Reshaping a nanobody against a DUF433 domain-containing protein

The starting design was a nanobody that sat against a largely helical face of its target, a DUF433 domain-containing protein, using all three binding loops (the CDRs) and part of its framework.

Target: MEWQDRISIRPDVCHGKPCIKGRRVMVSVILASLAEGDPPETAMANYHLESADIQAAIAFAADMAEDYFLPLEQEAV

Starting nanobody: QLQLVESGGGLVQAGGSMRLSCAASRNIRGYVVGWHRQAPGKQRELVAKILIDYTRYADSVKGRFTISRDNTKNTVYLQMNSLKVEDTAVYYCAALSIFSGDIYWGQGTQVTVSS

The predicted pose of the binder on its target:
Amino acid sequence: MEWQDRISIRPDVCHGKPCIKGRRVMVSVILASLAEGDPPETAMANYHLESADIQAAIAFAADMAEDYFLPLEQEAV
Amino acid sequence: QLQLVESGGGLVQAGGSMRLSCAASRNIRGYVVGWHRQAPGKQRELVAKILIDYTRYADSVKGRFTISRDNTKNTVYLQMNSLKVEDTAVYYCAALSIFSGDIYWGQGTQVTVSS
Repeated sequence: MEWQDRISIRPDVCHGKPCIKGRRVMVSVILASLAEGDPPETAMANYHLESADIQAAIAFAADMAEDYFLPLEQEAV
Repeated sequence: QLQLVESGGGLVQAGGSMRLSCAASRNIRGYVVGWHRQAPGKQRELVAKILIDYTRYADSVKGRFTISRDNTKNTVYLQMNSLKVEDTAVYYCAALSIFSGDIYWGQGTQVTVSS
């Protein structure tokens, strides 16, 4: 719920990819920076984002990943 | 490619504490890491997940379990406090790449909570 206030998924924005509302910065760009080891402050400065925007991007990715952990993907050994 | 090795399981009395470790063979910054458990006769369930500094927990463990990571050791931990008999299960760690969607599972570690 919290990330929904800051993440846009619209066909006419960022080619339908998830992005920060009003900034048109894709979630994938933010996450790539963090995954390379950049601190959140670097992404905030580079893309003119608030701390809450970074948290929303992370929460979005983590919540979307949850469906991939469902037991139907992992059969018994 | 990505290998996950769980450790730290064993036998513990109810009310006790235990810490599980999930050591990864490489950097896991771009992965959602989850601890899952499967009790005998039950379906595997997500217990906790972490991505970067974002953490979430199953309701049954909130306030008792804490997931954390040490990026210098490529390791994710599950601190389990106030353990109950119903926490008895095989605990698995799993890592999902947020970019590729590939998922990797460890082999599991047994946690047994005796009354």

Residues are numbered sequentially along each chain, not by an antibody scheme. CDR2 lay along the target helix around I58 and A62, beside the acidic D63 and E66. CDR1 and CDR3 each reached both A35 and F69 on the target, and framework side chains also gathered around F69. All structures and effects on binding here were computational predictions, not measurements.

The first trial made two substitutions in the nanobody, D53P/L96K. D53 in CDR2 had only grazed target Q55 and I58, while L96 in CDR3 rested on A65, Y68 and F69. The pair was predicted to be very harmful, and the nanobody could not be placed reliably. A charge on a hydrophobic patch or a proline constraining the loop could have been responsible.

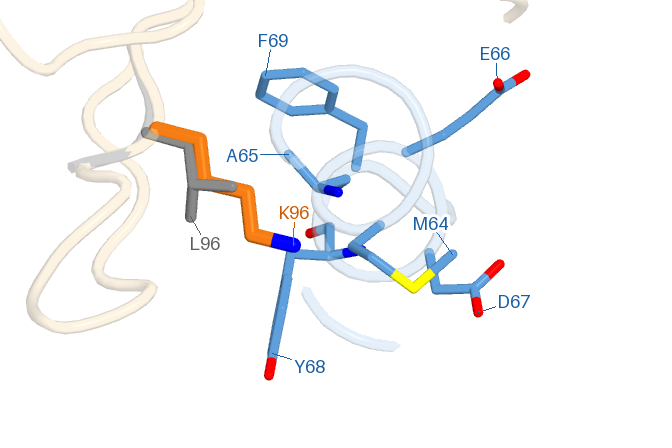
L96K overlaid on the earlier pose, with the old side chain gray, the new one orange, and target residues including A65, Y68 and F69 blue. These views use one predicted model apiece and draw its polar contacts as dashes; the description keeps to bonds found in a majority of the models.

Next, L51V shortened a CDR2 leucine that touched target I58, A61 and A62. It came out behind the starting design in the prediction. Its position on the target was uncertain, but valine may have been too short to reach the small alanines.

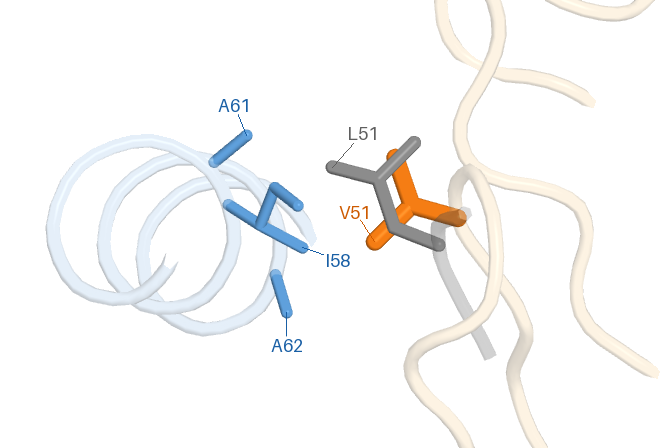
L51V beside target I58, A61 and A62.

D53T/L96R again replaced the aspartate near target Q55 and I58 and the leucine on A65, Y68 and F69. It was computed to be strongly unfavorable, with no dependable pose. Since proline was absent this time, suspicion leaned toward a positive charge at position 96, though that change was not isolated.

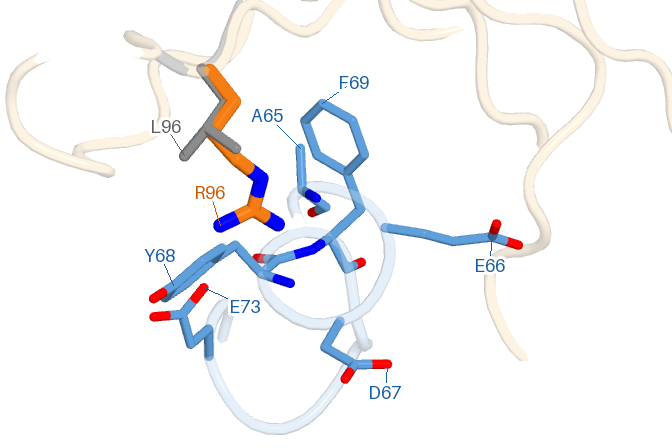
L96R overlaid on the earlier pose, near target A65, Y68 and F69.

R29H/L51T changed a CDR1 arginine lying against target A35 and G37, along with the leucine on I58, A61 and A62. It was expected to reduce affinity greatly, and its contacts could not be assigned with confidence. Both replacements were shorter, so either might have lost its reach.

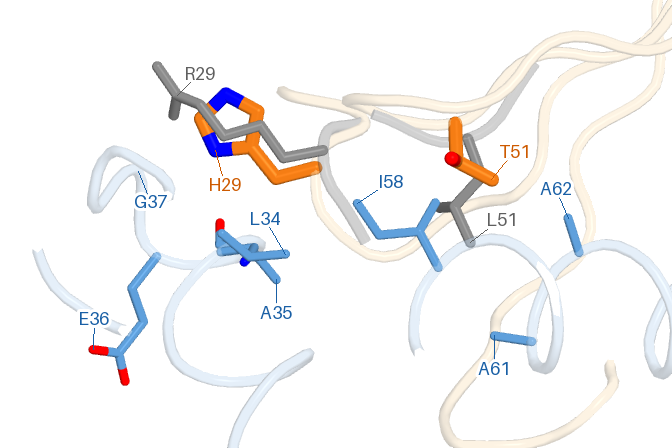
R29H/L51T overlaid on the earlier pose, near target A35, G37, I58, A61 and A62.

G101R added a long side chain to a CDR3 position that had no consistent contact with the target. It was predicted to be helpful and became the best design so far. The arginine lay against target Y68, plausibly because its flat, positively charged tip and long stem suit an aromatic ring.

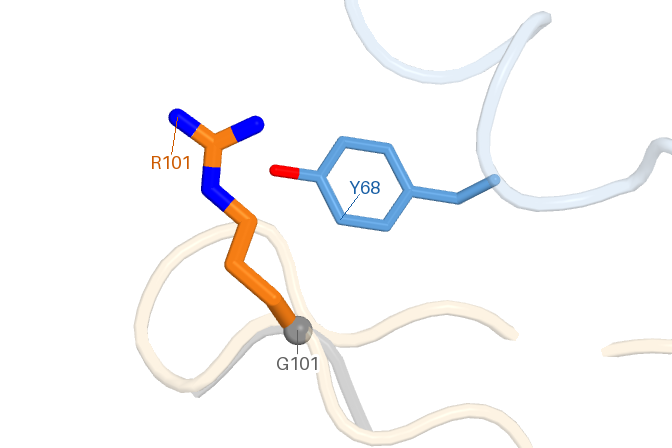
G101R beside target Y68.

On that background, K49I removed a CDR2 lysine that formed salt bridges with target D63 and E66 and a hydrogen bond to the backbone of A62. It was predicted to be harmless but no better, and was not kept. Isoleucine touched A62, while the nanobody's R56 took over both salt bridges, which probably offset the loss.

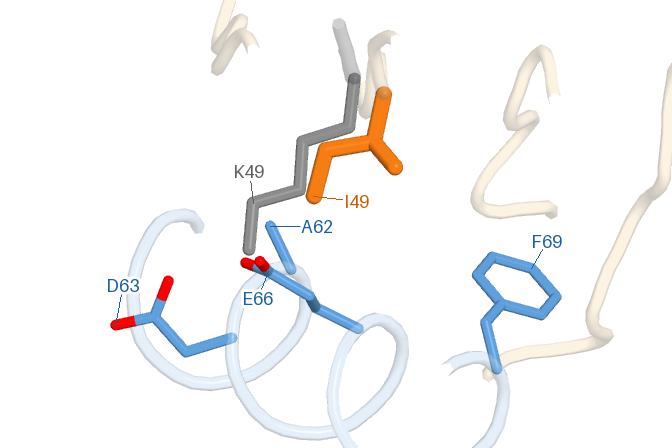
K49I among target A62, D63, E66 and F69.

F99I replaced the CDR3 ring that covered target L31, A32 and A35. It came out about level in the prediction, so F99 stayed. Isoleucine kept A32 and A35 but lost L31. Meanwhile, the nanobody's R29 traded its contact with A35 for hydrogen bonds to the target backbone at L34 and D38, perhaps compensating.

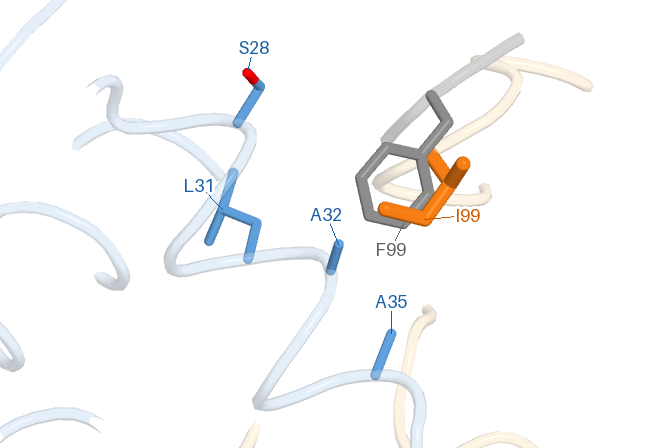
F99I facing target S28, L31, A32 and A35.

R29D reversed the charge of the arginine beside target A35 and G37. The change was computed to be highly unfavorable and left no trustworthy pose. A target helix ends here, and the exposed backbone oxygens at such an end would probably suit a long, positive side chain better than a short acid.

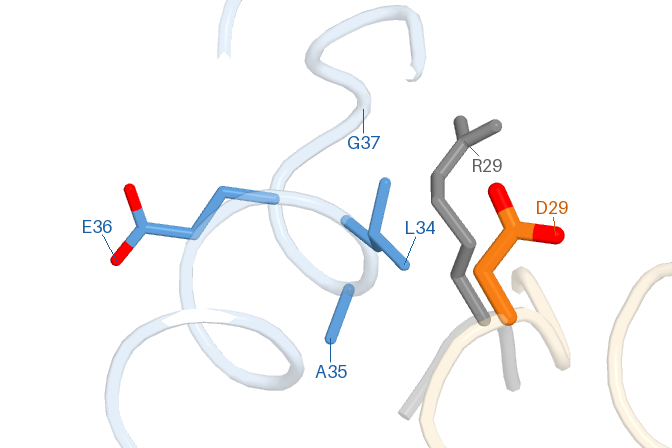
R29D near target L34, A35, E36 and G37.

L51W/Y54K altered two CDR2 residues. L51 touched target I58, A61 and A62, while Y54 lay over I58, A59 and A62 and hydrogen-bonded to D63. The pair came out far behind in the prediction, without a settled placement. Tryptophan may have crowded the helix, or lysine may have been a poor substitute for the broad ring.

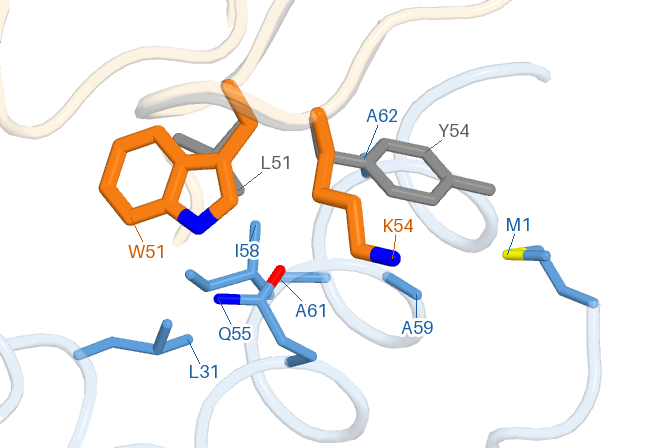
L51W/Y54K overlaid on the earlier pose, near target I58, A59, A61 and A62.

Y54F/F99L removed the hydroxyl that bonded to target D63 and the ring that covered L31, A32 and A35. It was expected to reduce affinity sharply, and no reliable complex emerged. The earlier tolerance of isoleucine at 99 hinted that the missing hydroxyl mattered, although leucine has a different shape and could have contributed.

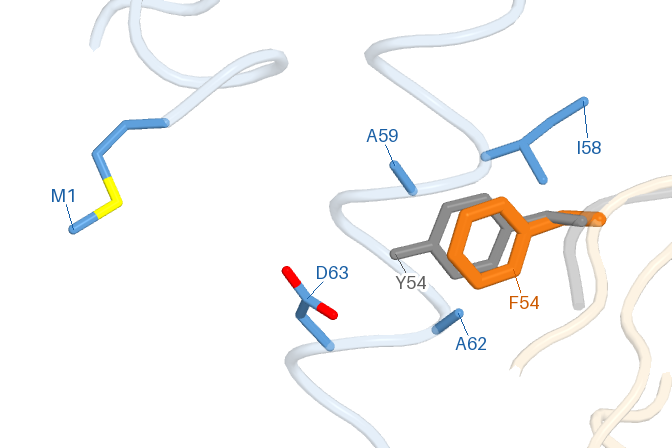
Y54F near target I58, A59, A62 and D63.

R29K/F99M exchanged the arginine on target A35 and G37 and the phenylalanine on L31, A32 and A35. This was predicted to be harmful. Lysine only brushed its two partners, and methionine no longer reached A35. Preserving charge and hydrophobicity was apparently not enough, possibly because both substitutions left A35 less covered.

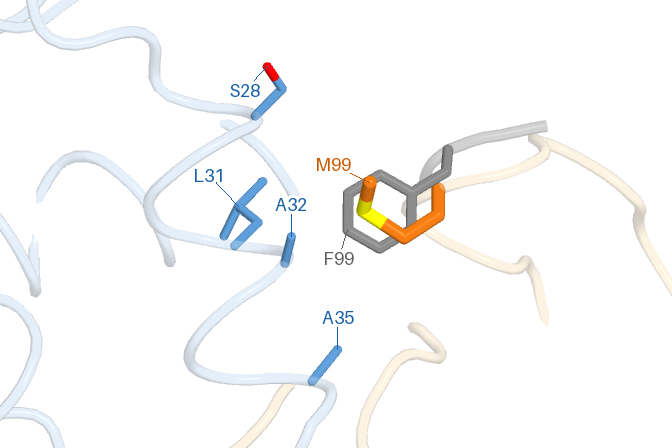
F99M facing target S28, L31, A32 and A35.

G34S/R101T changed a CDR1 glycine that skimmed target F69 and the arginine on Y68. The variant came out behind in the prediction. Serine made fuller contact with F69 and threonine still touched Y68, so the contacts did not explain the decline.

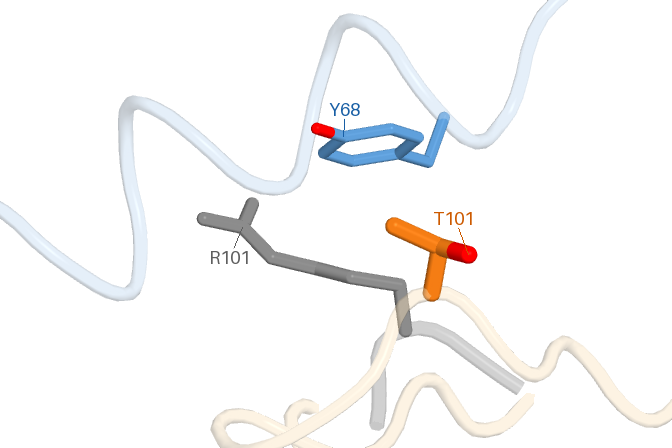
R101T beside target Y68.

R29H was then tried alone, replacing the arginine against target A35 and G37. It was predicted to be very harmful, with the pose left in doubt. Histidine is shorter and usually neutral, so this result, like the aspartate one, suggested a need for arginine's reach or charge.

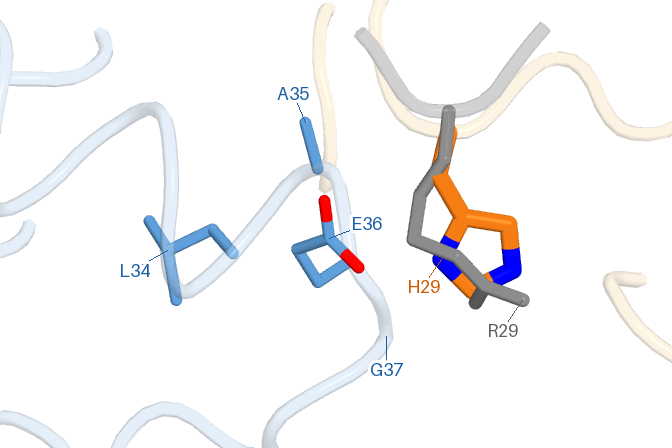
R29H near target L34, A35, E36 and G37.

I52F/I103L replaced two isoleucines, one in CDR2 touching target I58 and one in CDR3 touching F69. The pair was expected to enhance affinity and joined G101R in the best design so far. F52 spanned target L34, A35 and I58, L103 stayed on F69, and the nanobody's K49 added packing against A62. A ring bridging two helices was a plausible source of the gain, but neither substitution was tested alone.

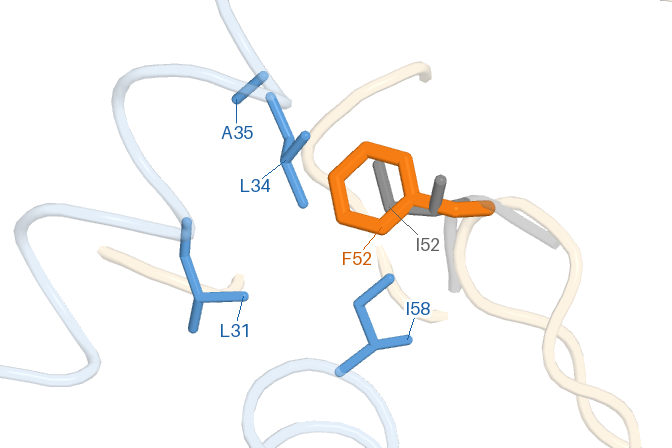
I52F among target L31, L34, A35 and I58.

L103E put an acid in place of the new leucine on target F69. It was computed to be unfavorable. Glutamate still touched F69, while the nanobody's K49 lost its packing against target E66. Holding a negative charge against a nonpolar ring probably cost favorable interactions with water.

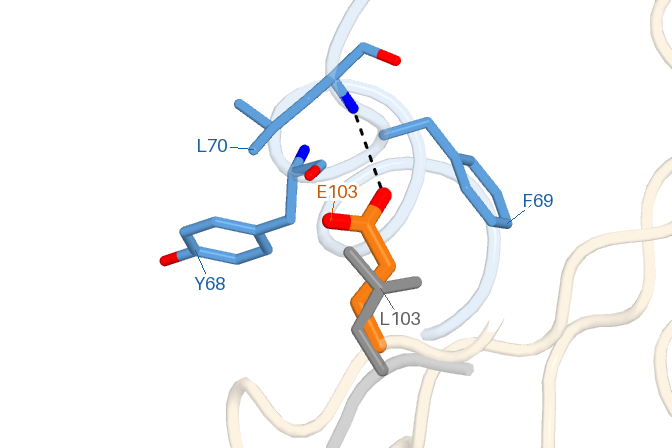
L103E near target Y68, F69 and L70.

V32T/L96F changed a CDR1 valine on target A65 and F69 and the leucine on A65, Y68 and F69. It was expected to reduce affinity. Both positions kept their partners and T32 added A62, but the nanobody's I98 moved from target L31 to A61, and F99 picked up S28. The larger ring may have displaced CDR3, or threonine's hydroxyl may have suited its nonpolar surroundings poorly.

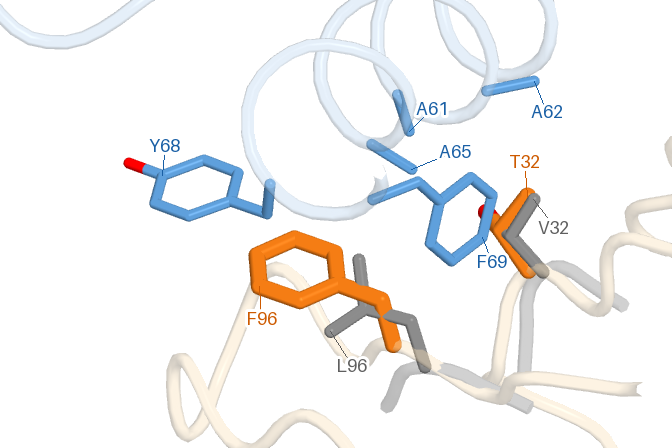
V32T/L96F against target A61, A62, A65, Y68 and F69.

K49I/I98Y replaced the lysine engaging target A62, D63 and E66, and a CDR3 isoleucine that touched only L31. It came out ahead in the prediction, and both substitutions were carried forward. Y98 settled among target V27, S28, L31, F60, A61 and M64, I49 touched A62 and F69, and the nanobody's R56 again took over the salt bridges. In exchange, L51 lost target A61 and A62, and Y54 lost its hydrogen bond to D63, so that bond appeared dispensable here. Because K49I alone had been neutral on an earlier background, tyrosine's broad packing was the likelier source of the gain.

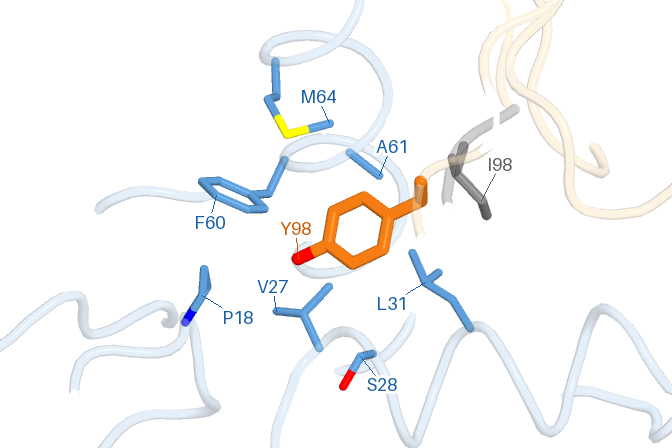
I98Y among target V27, S28, L31, F60, A61 and M64.

F52L/L103Y removed the ring spanning target L34, A35 and I58 and enlarged the leucine on F69. It was computed to be strongly unfavorable. L52 lost A35, Y103 touched target L72 instead of F69, and the nanobody's Y98 lost M64. Packing seemed to loosen in several places, and either substitution could have been responsible.

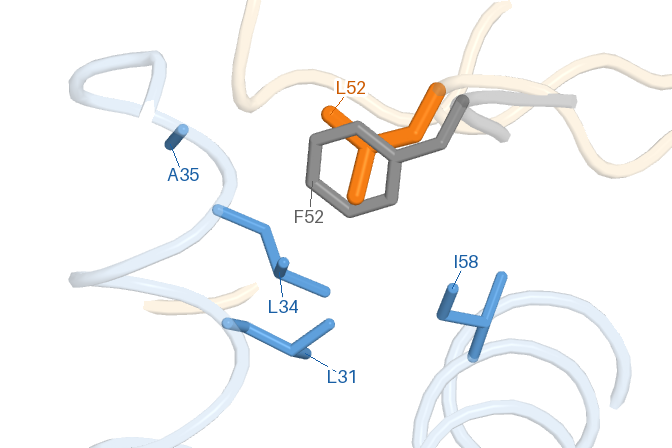
F52L among target L31, L34, A35 and I58.

The best design overall carried K49I/I52F/I98Y/G101R/I103L. It came out far ahead of the start in the prediction, although confidence in its modelled interface was only moderate.

Final nanobody: QLQLVESGGGLVQAGGSMRLSCAASRNIRGYVVGWHRQAPGKQRELVAIILFDYTRYADSVKGRFTISRDNTKNTVYLQMNSLKVEDTAVYYCAALSYFSRDLYWGQGTQVTVSS

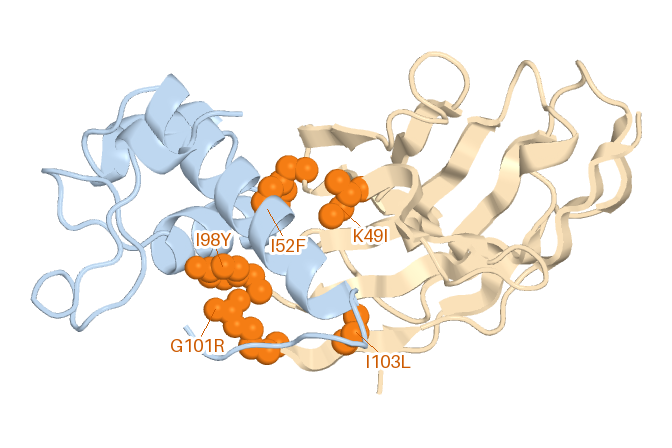
The final complex, with the target pale blue, the nanobody pale orange, and side chains that differ from the start as orange spheres.

Against this target, the predictions favored a well-fitted hydrophobic surface supported by arginines. On the nanobody, that meant aromatic rings bridging the target helices: F52 across L34, A35 and I58, and Y98 reaching from V27 and L31 to F60 and M64. Leucine at 51 and tyrosine at 54 covered target I58, while leucines at 96 and 103 joined the framework around target F69. Position 99 accepted either phenylalanine or isoleucine.

Arginine was favored at 29 beside target A35 and G37, and at 101 against Y68. Target D63 and E66 kept a positive partner, either the nanobody's K49 or, with isoleucine at 49, its R56. The predictions argued most directly against aspartate or histidine at 29, valine at 51 and glutamate at 103. On the weaker evidence of paired substitutions, they also discouraged charge or extra bulk at 96, replacing Y54, shrinking F52 and placing tyrosine at 103.